LSm5 is a U6 snRNA-associated Sm-like protein of bilaterian animals and a subunit of the LSm rings involved in RNA processing. The site addressed here comprised an exposed β-strand edge, the largely hydrophobic surfaces on either side of it, and nearby loops.

Target sequence: MATPSTAVNPSTLLPLELIDKCIGSKLWIVMKGNKELVGTLLGFDDYVNIVLEDVIEYETTTEGKRITRLDQILLNGTHIAMLIPGGEGPEQENLKISKKNTTSPNETD

Starting sequence of the 81-residue minibinder: SDDDDVEAKIDLLKFIKKLRKLIKKYFKLLKKSKNPAKVMRKAIKRTRKVLKGHKFNAIPLFHREGPGEPYNFRYIVFPKQ

All structures and binding effects described here came from computation rather than experiment. In the starting model, the binder's second strand paired with the target's edge strand at A81 and L83. Its first helix covered target W28, M82 and I84, and its first strand lay against target P15. Each variant was built on, and compared with, the best design so far, termed the working design. All substitutions were in the binder.

L12W was predicted to weaken binding sharply. L12, in the binder's first helix, had rested against target W28, whereas the tryptophan design gave no reliable bound arrangement. The indole may have been too large for the space that leucine filled, and the substitution was dropped.

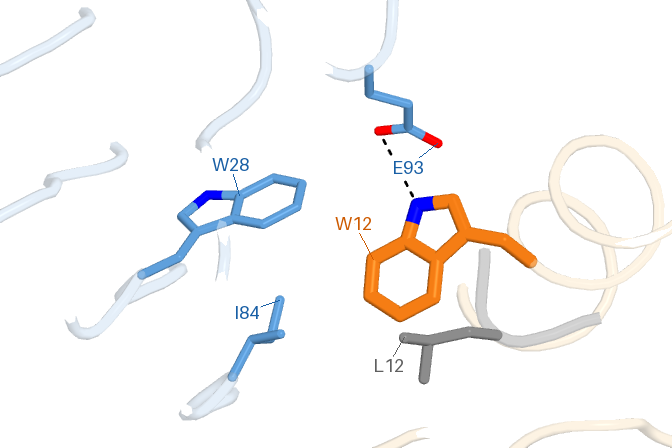
L12W beside target W28, I84 and E93, with the old side chain in gray, the new one in orange and target residues in blue. The close-ups each come from a single predicted structure, whose polar contacts are dashed; the discussion ignores those that don't recur across predictions.

E65A+V77E produced a large predicted loss and was discarded. Binder loop residue E65 had touched target Y47, while V77, in the second strand, contacted target M82 and I84 and shared a backbone hydrogen bond with L83. The variant could not be placed with confidence. A carboxylate among those nonpolar side chains was a plausible cause, although the two substitutions were not separated.

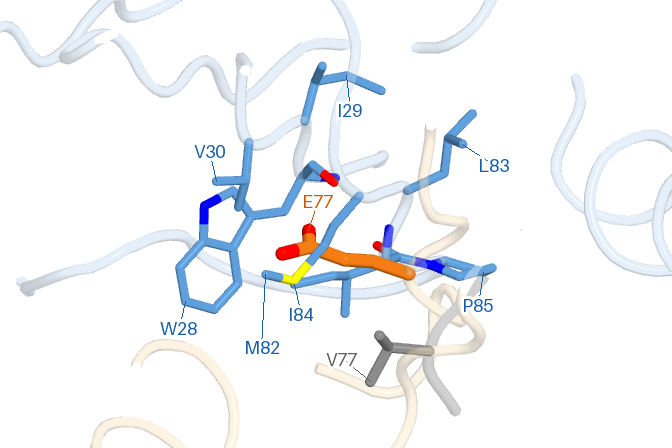
V77E, superimposed on the working design's pose, with target W28, V30, M82, L83 and I84.

With E65I+F78W, computed binding went down, and the starting design was kept. Binder E65 had lain against target Y47, and F78, in the second strand, against target L18. No dependable complex was obtained, leaving it unclear whether the branched loop residue, the larger ring or both were unfavorable.

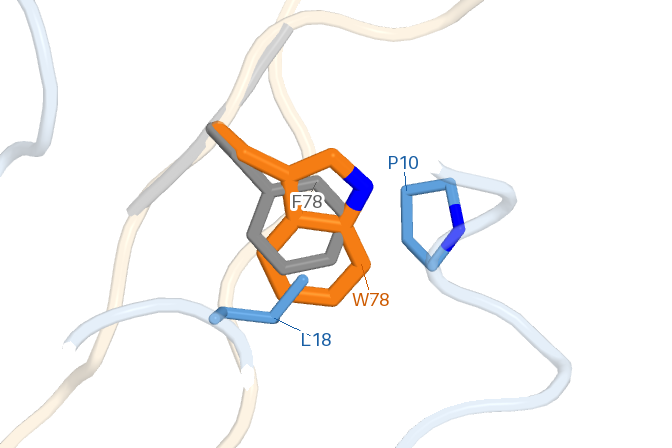
F78W, overlaid on the working design's pose, near target P10 and L18.

Predicted affinity fell with I76Y, which was not retained. This second-strand isoleucine had occupied a hydrophobic patch formed by target P15, L18, I19 and P85. A longer, hydroxyl-bearing ring probably suited the patch less well, but the variant's placement was too uncertain to establish its contacts.

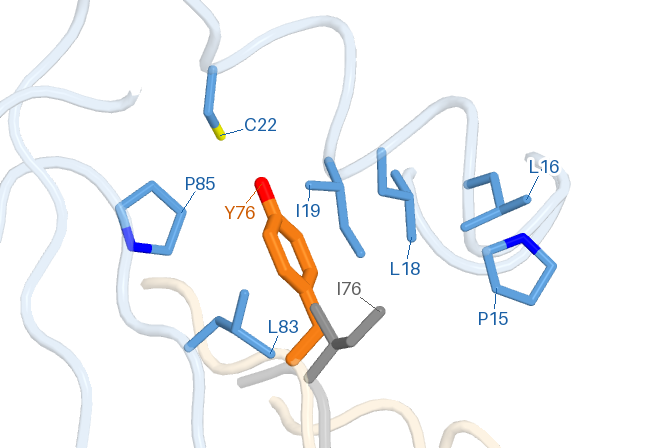
I76Y among target P15, L18, I19, L83 and P85.

R74T was predicted to strengthen binding greatly. In the second strand, arginine had contacted target V48, I80 and A81 and hydrogen-bonded to the G77 backbone. Threonine sat against target I80 and hydrogen-bonded to its backbone instead. Binder H63 gained contact with target V48, while binder K9 and L13 left target W28 and K9 lost its bond to the target G89 backbone. A short, β-branched residue may have suited the paired strand and freed room for the histidine. This variant became the working design.

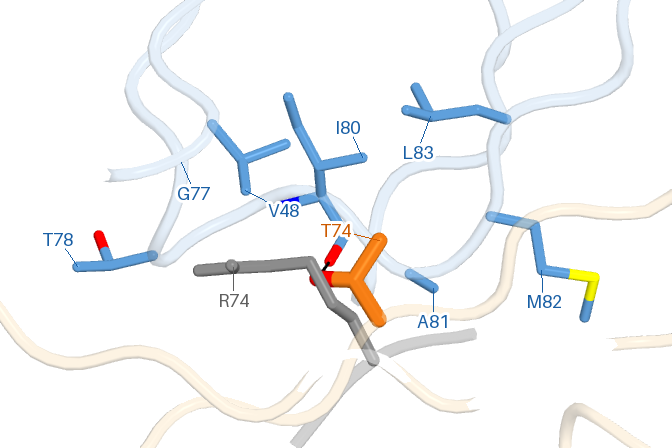
R74T with target V48, G77, I80 and A81.

L19F lowered computed binding substantially and was set aside. Both leucine and phenylalanine reached target M82 from the first helix. Nearby, binder I16 gained contact with target V30, and binder R20 lost its packing against M82 while forming hydrogen bonds to the target backbone at G33 and K35. The rigid ring may have disturbed the seating of the helix, but the contacts did not account for so large a loss.

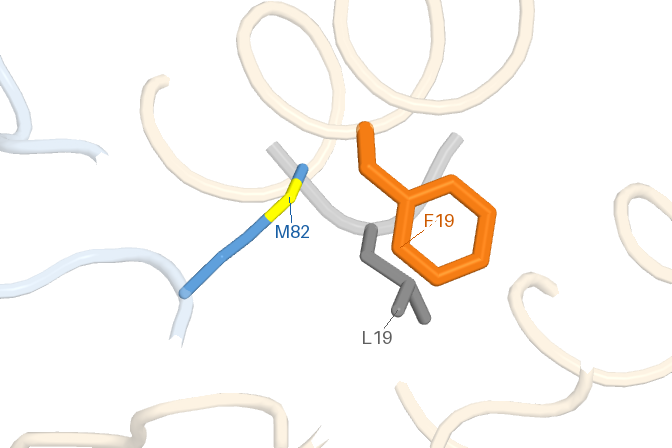
L19F next to target M82.

F27D+L51A gave a large predicted gain. In the first helix, F27 had only grazed target K32, whereas aspartate formed a salt bridge with it. Position 51, in the second helix, had no persistent target contact as either residue. Binder I23 also gained contact with target K32, binder E65 met target T78, and binder R20 hydrogen-bonded to the target G33 backbone. Charge pairing offered the most direct explanation, although a contribution from L51A could not be excluded. Both substitutions were carried forward.

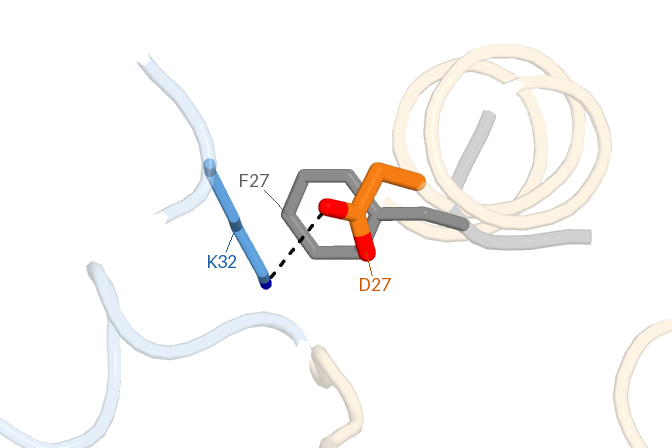
F27D next to target K32.

E65Y left predicted affinity essentially unchanged. Glutamate in this binder loop had contacted target T78. Tyrosine kept that contact, lay against target Y47 and hydrogen-bonded to N49 and N76. The richer set of interactions brought no computed benefit, for reasons the contacts did not reveal, and the working design kept E65.

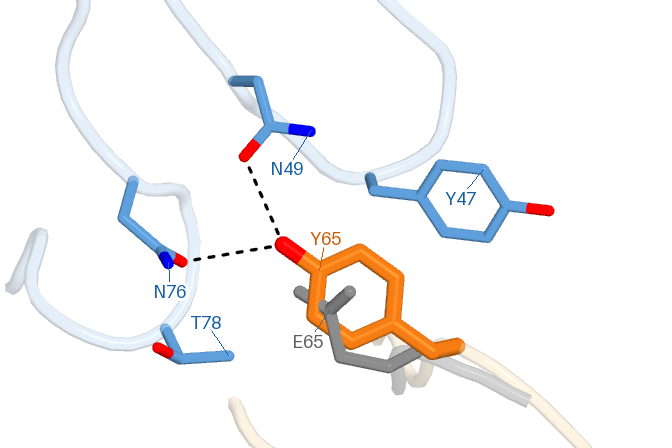
E65Y with target Y47, N49, N76 and T78.

Y75F had little effect on computed binding and was not adopted. Both second-strand residues contacted target M82 and formed backbone hydrogen bonds with A81 and L83, although neighboring binder T74 lost a contact with target L83. The hydroxyl appeared dispensable, consistent with strand pairing through main-chain atoms.

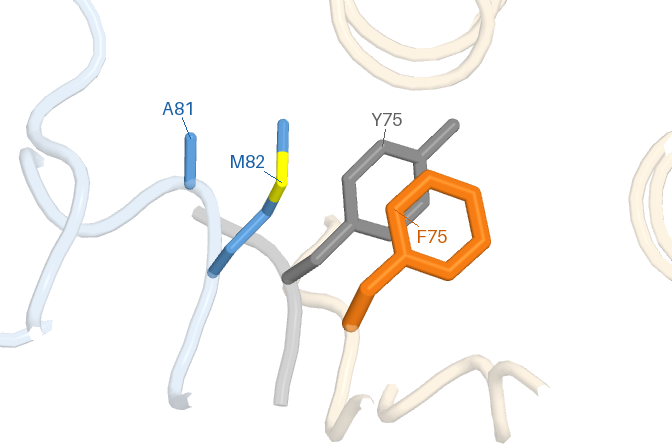
Y75F beside target A81 and M82.

H63W+V77L yielded neither a predicted gain nor a loss. In the first strand, tryptophan kept the histidine's contacts with target V48 and G77 but traded a hydrogen bond to the Y47 backbone for packing against Y47 and T78. Leucine preserved the valine's contacts with target M82 and I84 and its backbone pairing with L83. Binder L13 regained target W28, while binder E65 lost target T78 and binder T74 lost target M82 and L83. These changes may have offset one another, and neither substitution was kept.

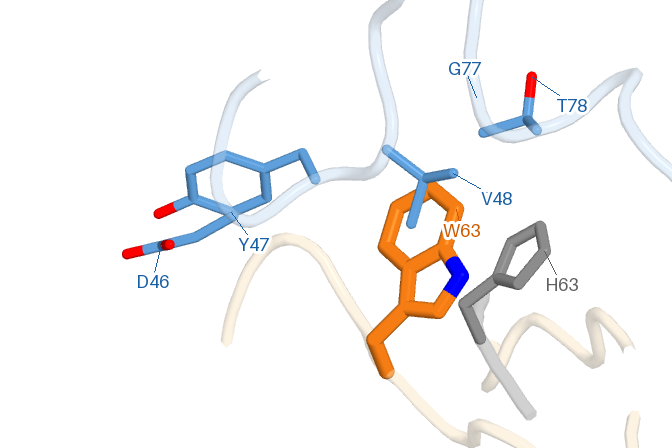
H63W with target Y47, V48, G77 and T78.

R64Y+E65F was predicted to weaken binding and was dropped. In the binder loop, R64 had brushed target Y47, whereas tyrosine made no lasting contact. Phenylalanine touched target T78, as glutamate had. Elsewhere, binder R20 lost its hydrogen bond to the target M31 backbone, and binder I23 and H63 parted from target K32 and G77, respectively. Adjacent aromatic residues may have shifted the loop and, with it, the wider interface.

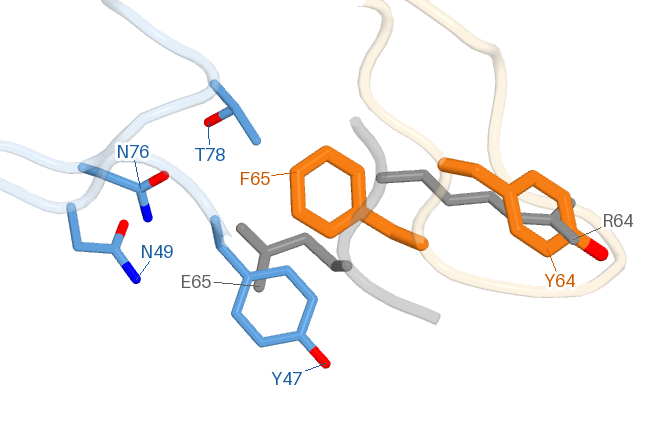
R64Y+E65F near target Y47, N49, N76 and T78.

Predicted affinity rose with K9A+F73L. In the first helix, K9 had made only marginal contact with target E88 and Q92. Alanine nestled against E93, K96 and I97 in a helix toward the target's C terminus, and binder V6 and I10 gained contacts with target K100 and I97, respectively. Second-strand position 73 kept its main-chain hydrogen bond to target K32, while binder T74 lost target M82 and L83 and binder Y75 lost M82. Removing a long, charged side chain plausibly let the helices approach, though neither substitution was tested alone. Both entered the working design.

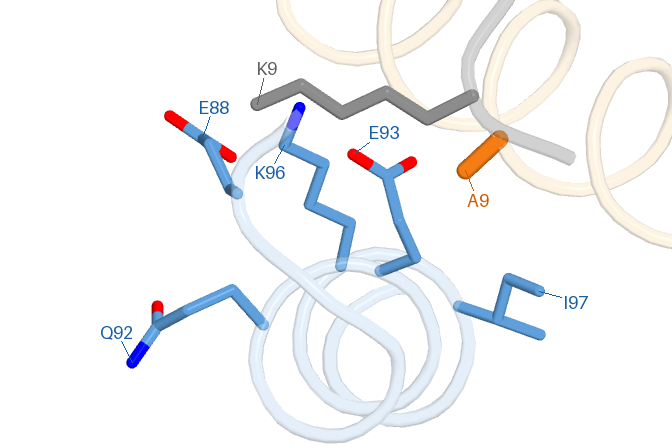
K9A with target E88, Q92, E93, K96 and I97.

Computed binding held steady with D5Q+I10R, and the pair was not retained. Early in the first helix, glutamine skimmed target K96 just as aspartate had. Arginine maintained the isoleucine's contact with target I97, presumably through the aliphatic part of its side chain.

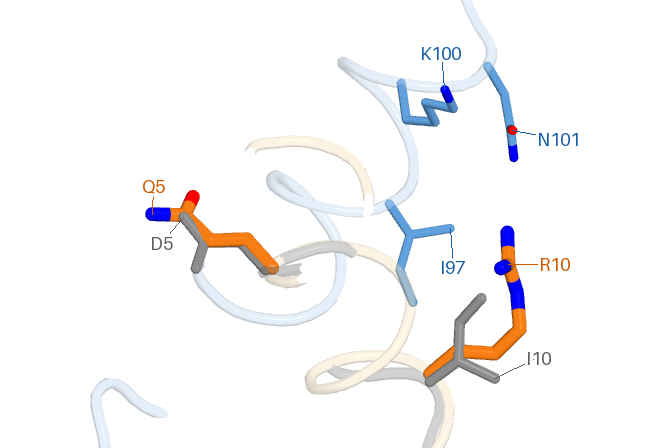
D5Q+I10R near target I97, K100 and N101.

V6I+Y75I made no appreciable difference to predicted affinity. Binder position 6 kept its contact with target K100 but lost I97, while position 75 maintained its backbone pairing with target A81 and L83. Binder L13 reached target E93, binder T74 and I76 reached target L83, and binder I23 lost target K32. The strand pairing evidently needed no aromatic ring at position 75. The working design was unchanged.

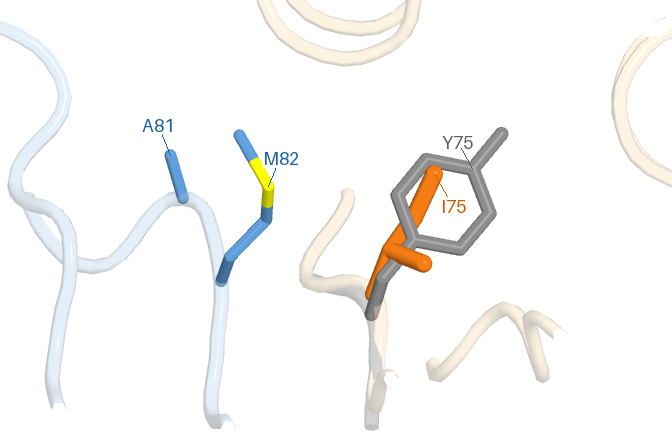
Y75I beside target A81 and M82.

V6L was predicted to be neutral and was not taken forward. Valine had touched both target I97 and K100, whereas leucine touched only I97, and binder A9 lost contact with target E93. Together with the preceding design, this suggested that position 6 tolerated several aliphatic shapes.

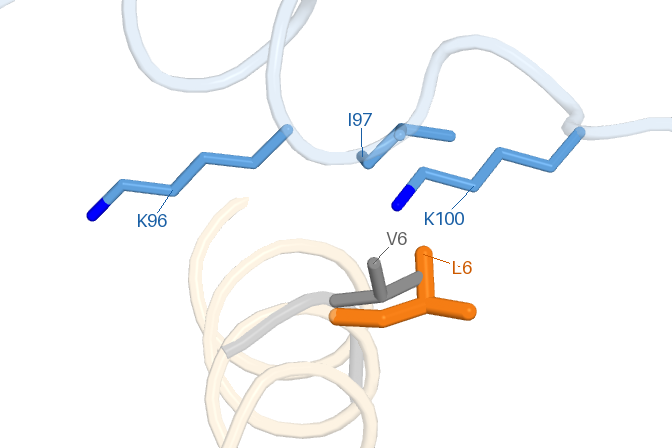
V6L with target K96, I97 and K100.

R20K+L61F left computed binding about where it was. In the first helix, arginine had formed a salt bridge with target E36 and hydrogen bonds to the M31 and G33 backbones. Lysine kept only the G33 bond but lay against target V30 and M82. In the first strand, phenylalanine preserved the leucine's contacts with target P15 and V48. Binder I23 and I59 lost target M82 and P15, respectively, and binder H63 lost its bond to the target Y47 backbone. New packing may have compensated for the lost interactions, and neither substitution was adopted.

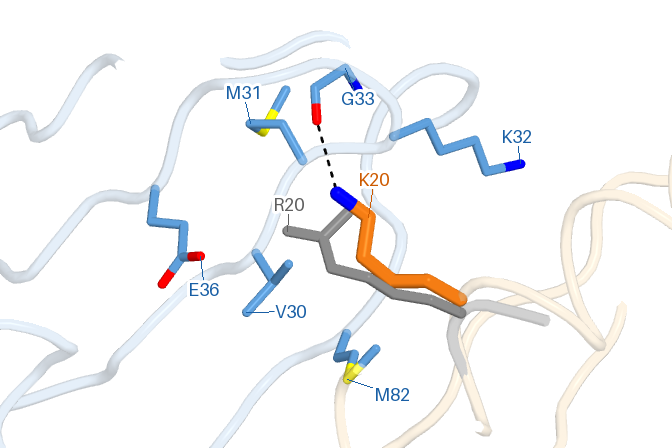
R20K among target V30, M31, G33, E36 and M82.

With I23M+Y75W, predicted affinity stayed level, and the working design was retained. In the first helix, methionine kept the isoleucine's contacts with target K32 and A81 but lost M82. Tryptophan picked up target M82 while preserving the strand pairing, a possible compensation. A hydrogen bond to target K32 passed from the backbone of binder L73 to binder N72, and binder L13 and T74 gained target E93 and L83, respectively.

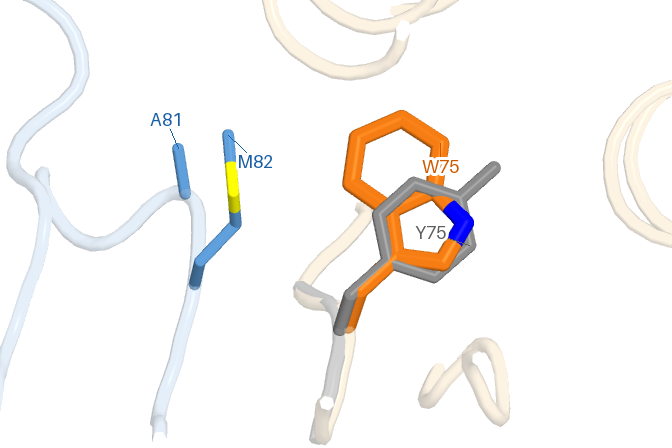
Y75W beside target A81 and M82.

The best design overall carried K9A+F27D+L51A+F73L+R74T. Its interface was modelled with confidence, and its predicted binding was far stronger than that of the starting design.

Final sequence: SDDDDVEAAIDLLKFIKKLRKLIKKYDKLLKKSKNPAKVMRKAIKRTRKVAKGHKFNAIPLFHREGPGEPYNLTYIVFPKQ

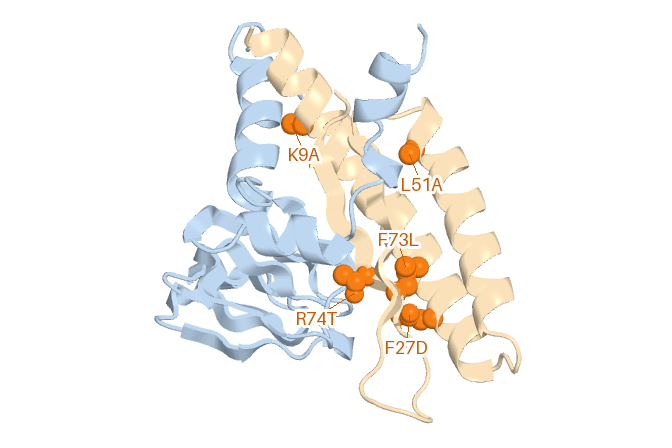
The whole final complex, with the target in pale blue, the binder in pale orange and side chains that differ from the start as orange spheres.

The predictions favored a binder strand paired with target A81 and L83 through the backbone of positions 75 and 77. Along that strand, they preferred threonine to arginine at 74 and isoleucine to tyrosine at 76, and accepted valine or leucine at 77, while the side chain at 75 could vary. On the binder's first helix, aliphatic residues at 12, 16, 19 and 23 covered target W28, A81, M82 and I84, and a basic residue at 20 bonded to the target backbone at G33. Binder I59, L61 and H63 covered the patch around target P15 and V48. An acidic residue at 27 facing target K32 and a small one at 9 facing the target's C-terminal helix were also favored, although each was tested only with a second substitution. The changes to avoid, by these predictions, were aromatic replacements at binder positions 12, 19 and 76 and, less certainly because they came in pairs, a negative charge at 77, aromatic residues at both 64 and 65, and isoleucine at 65 combined with tryptophan at 78.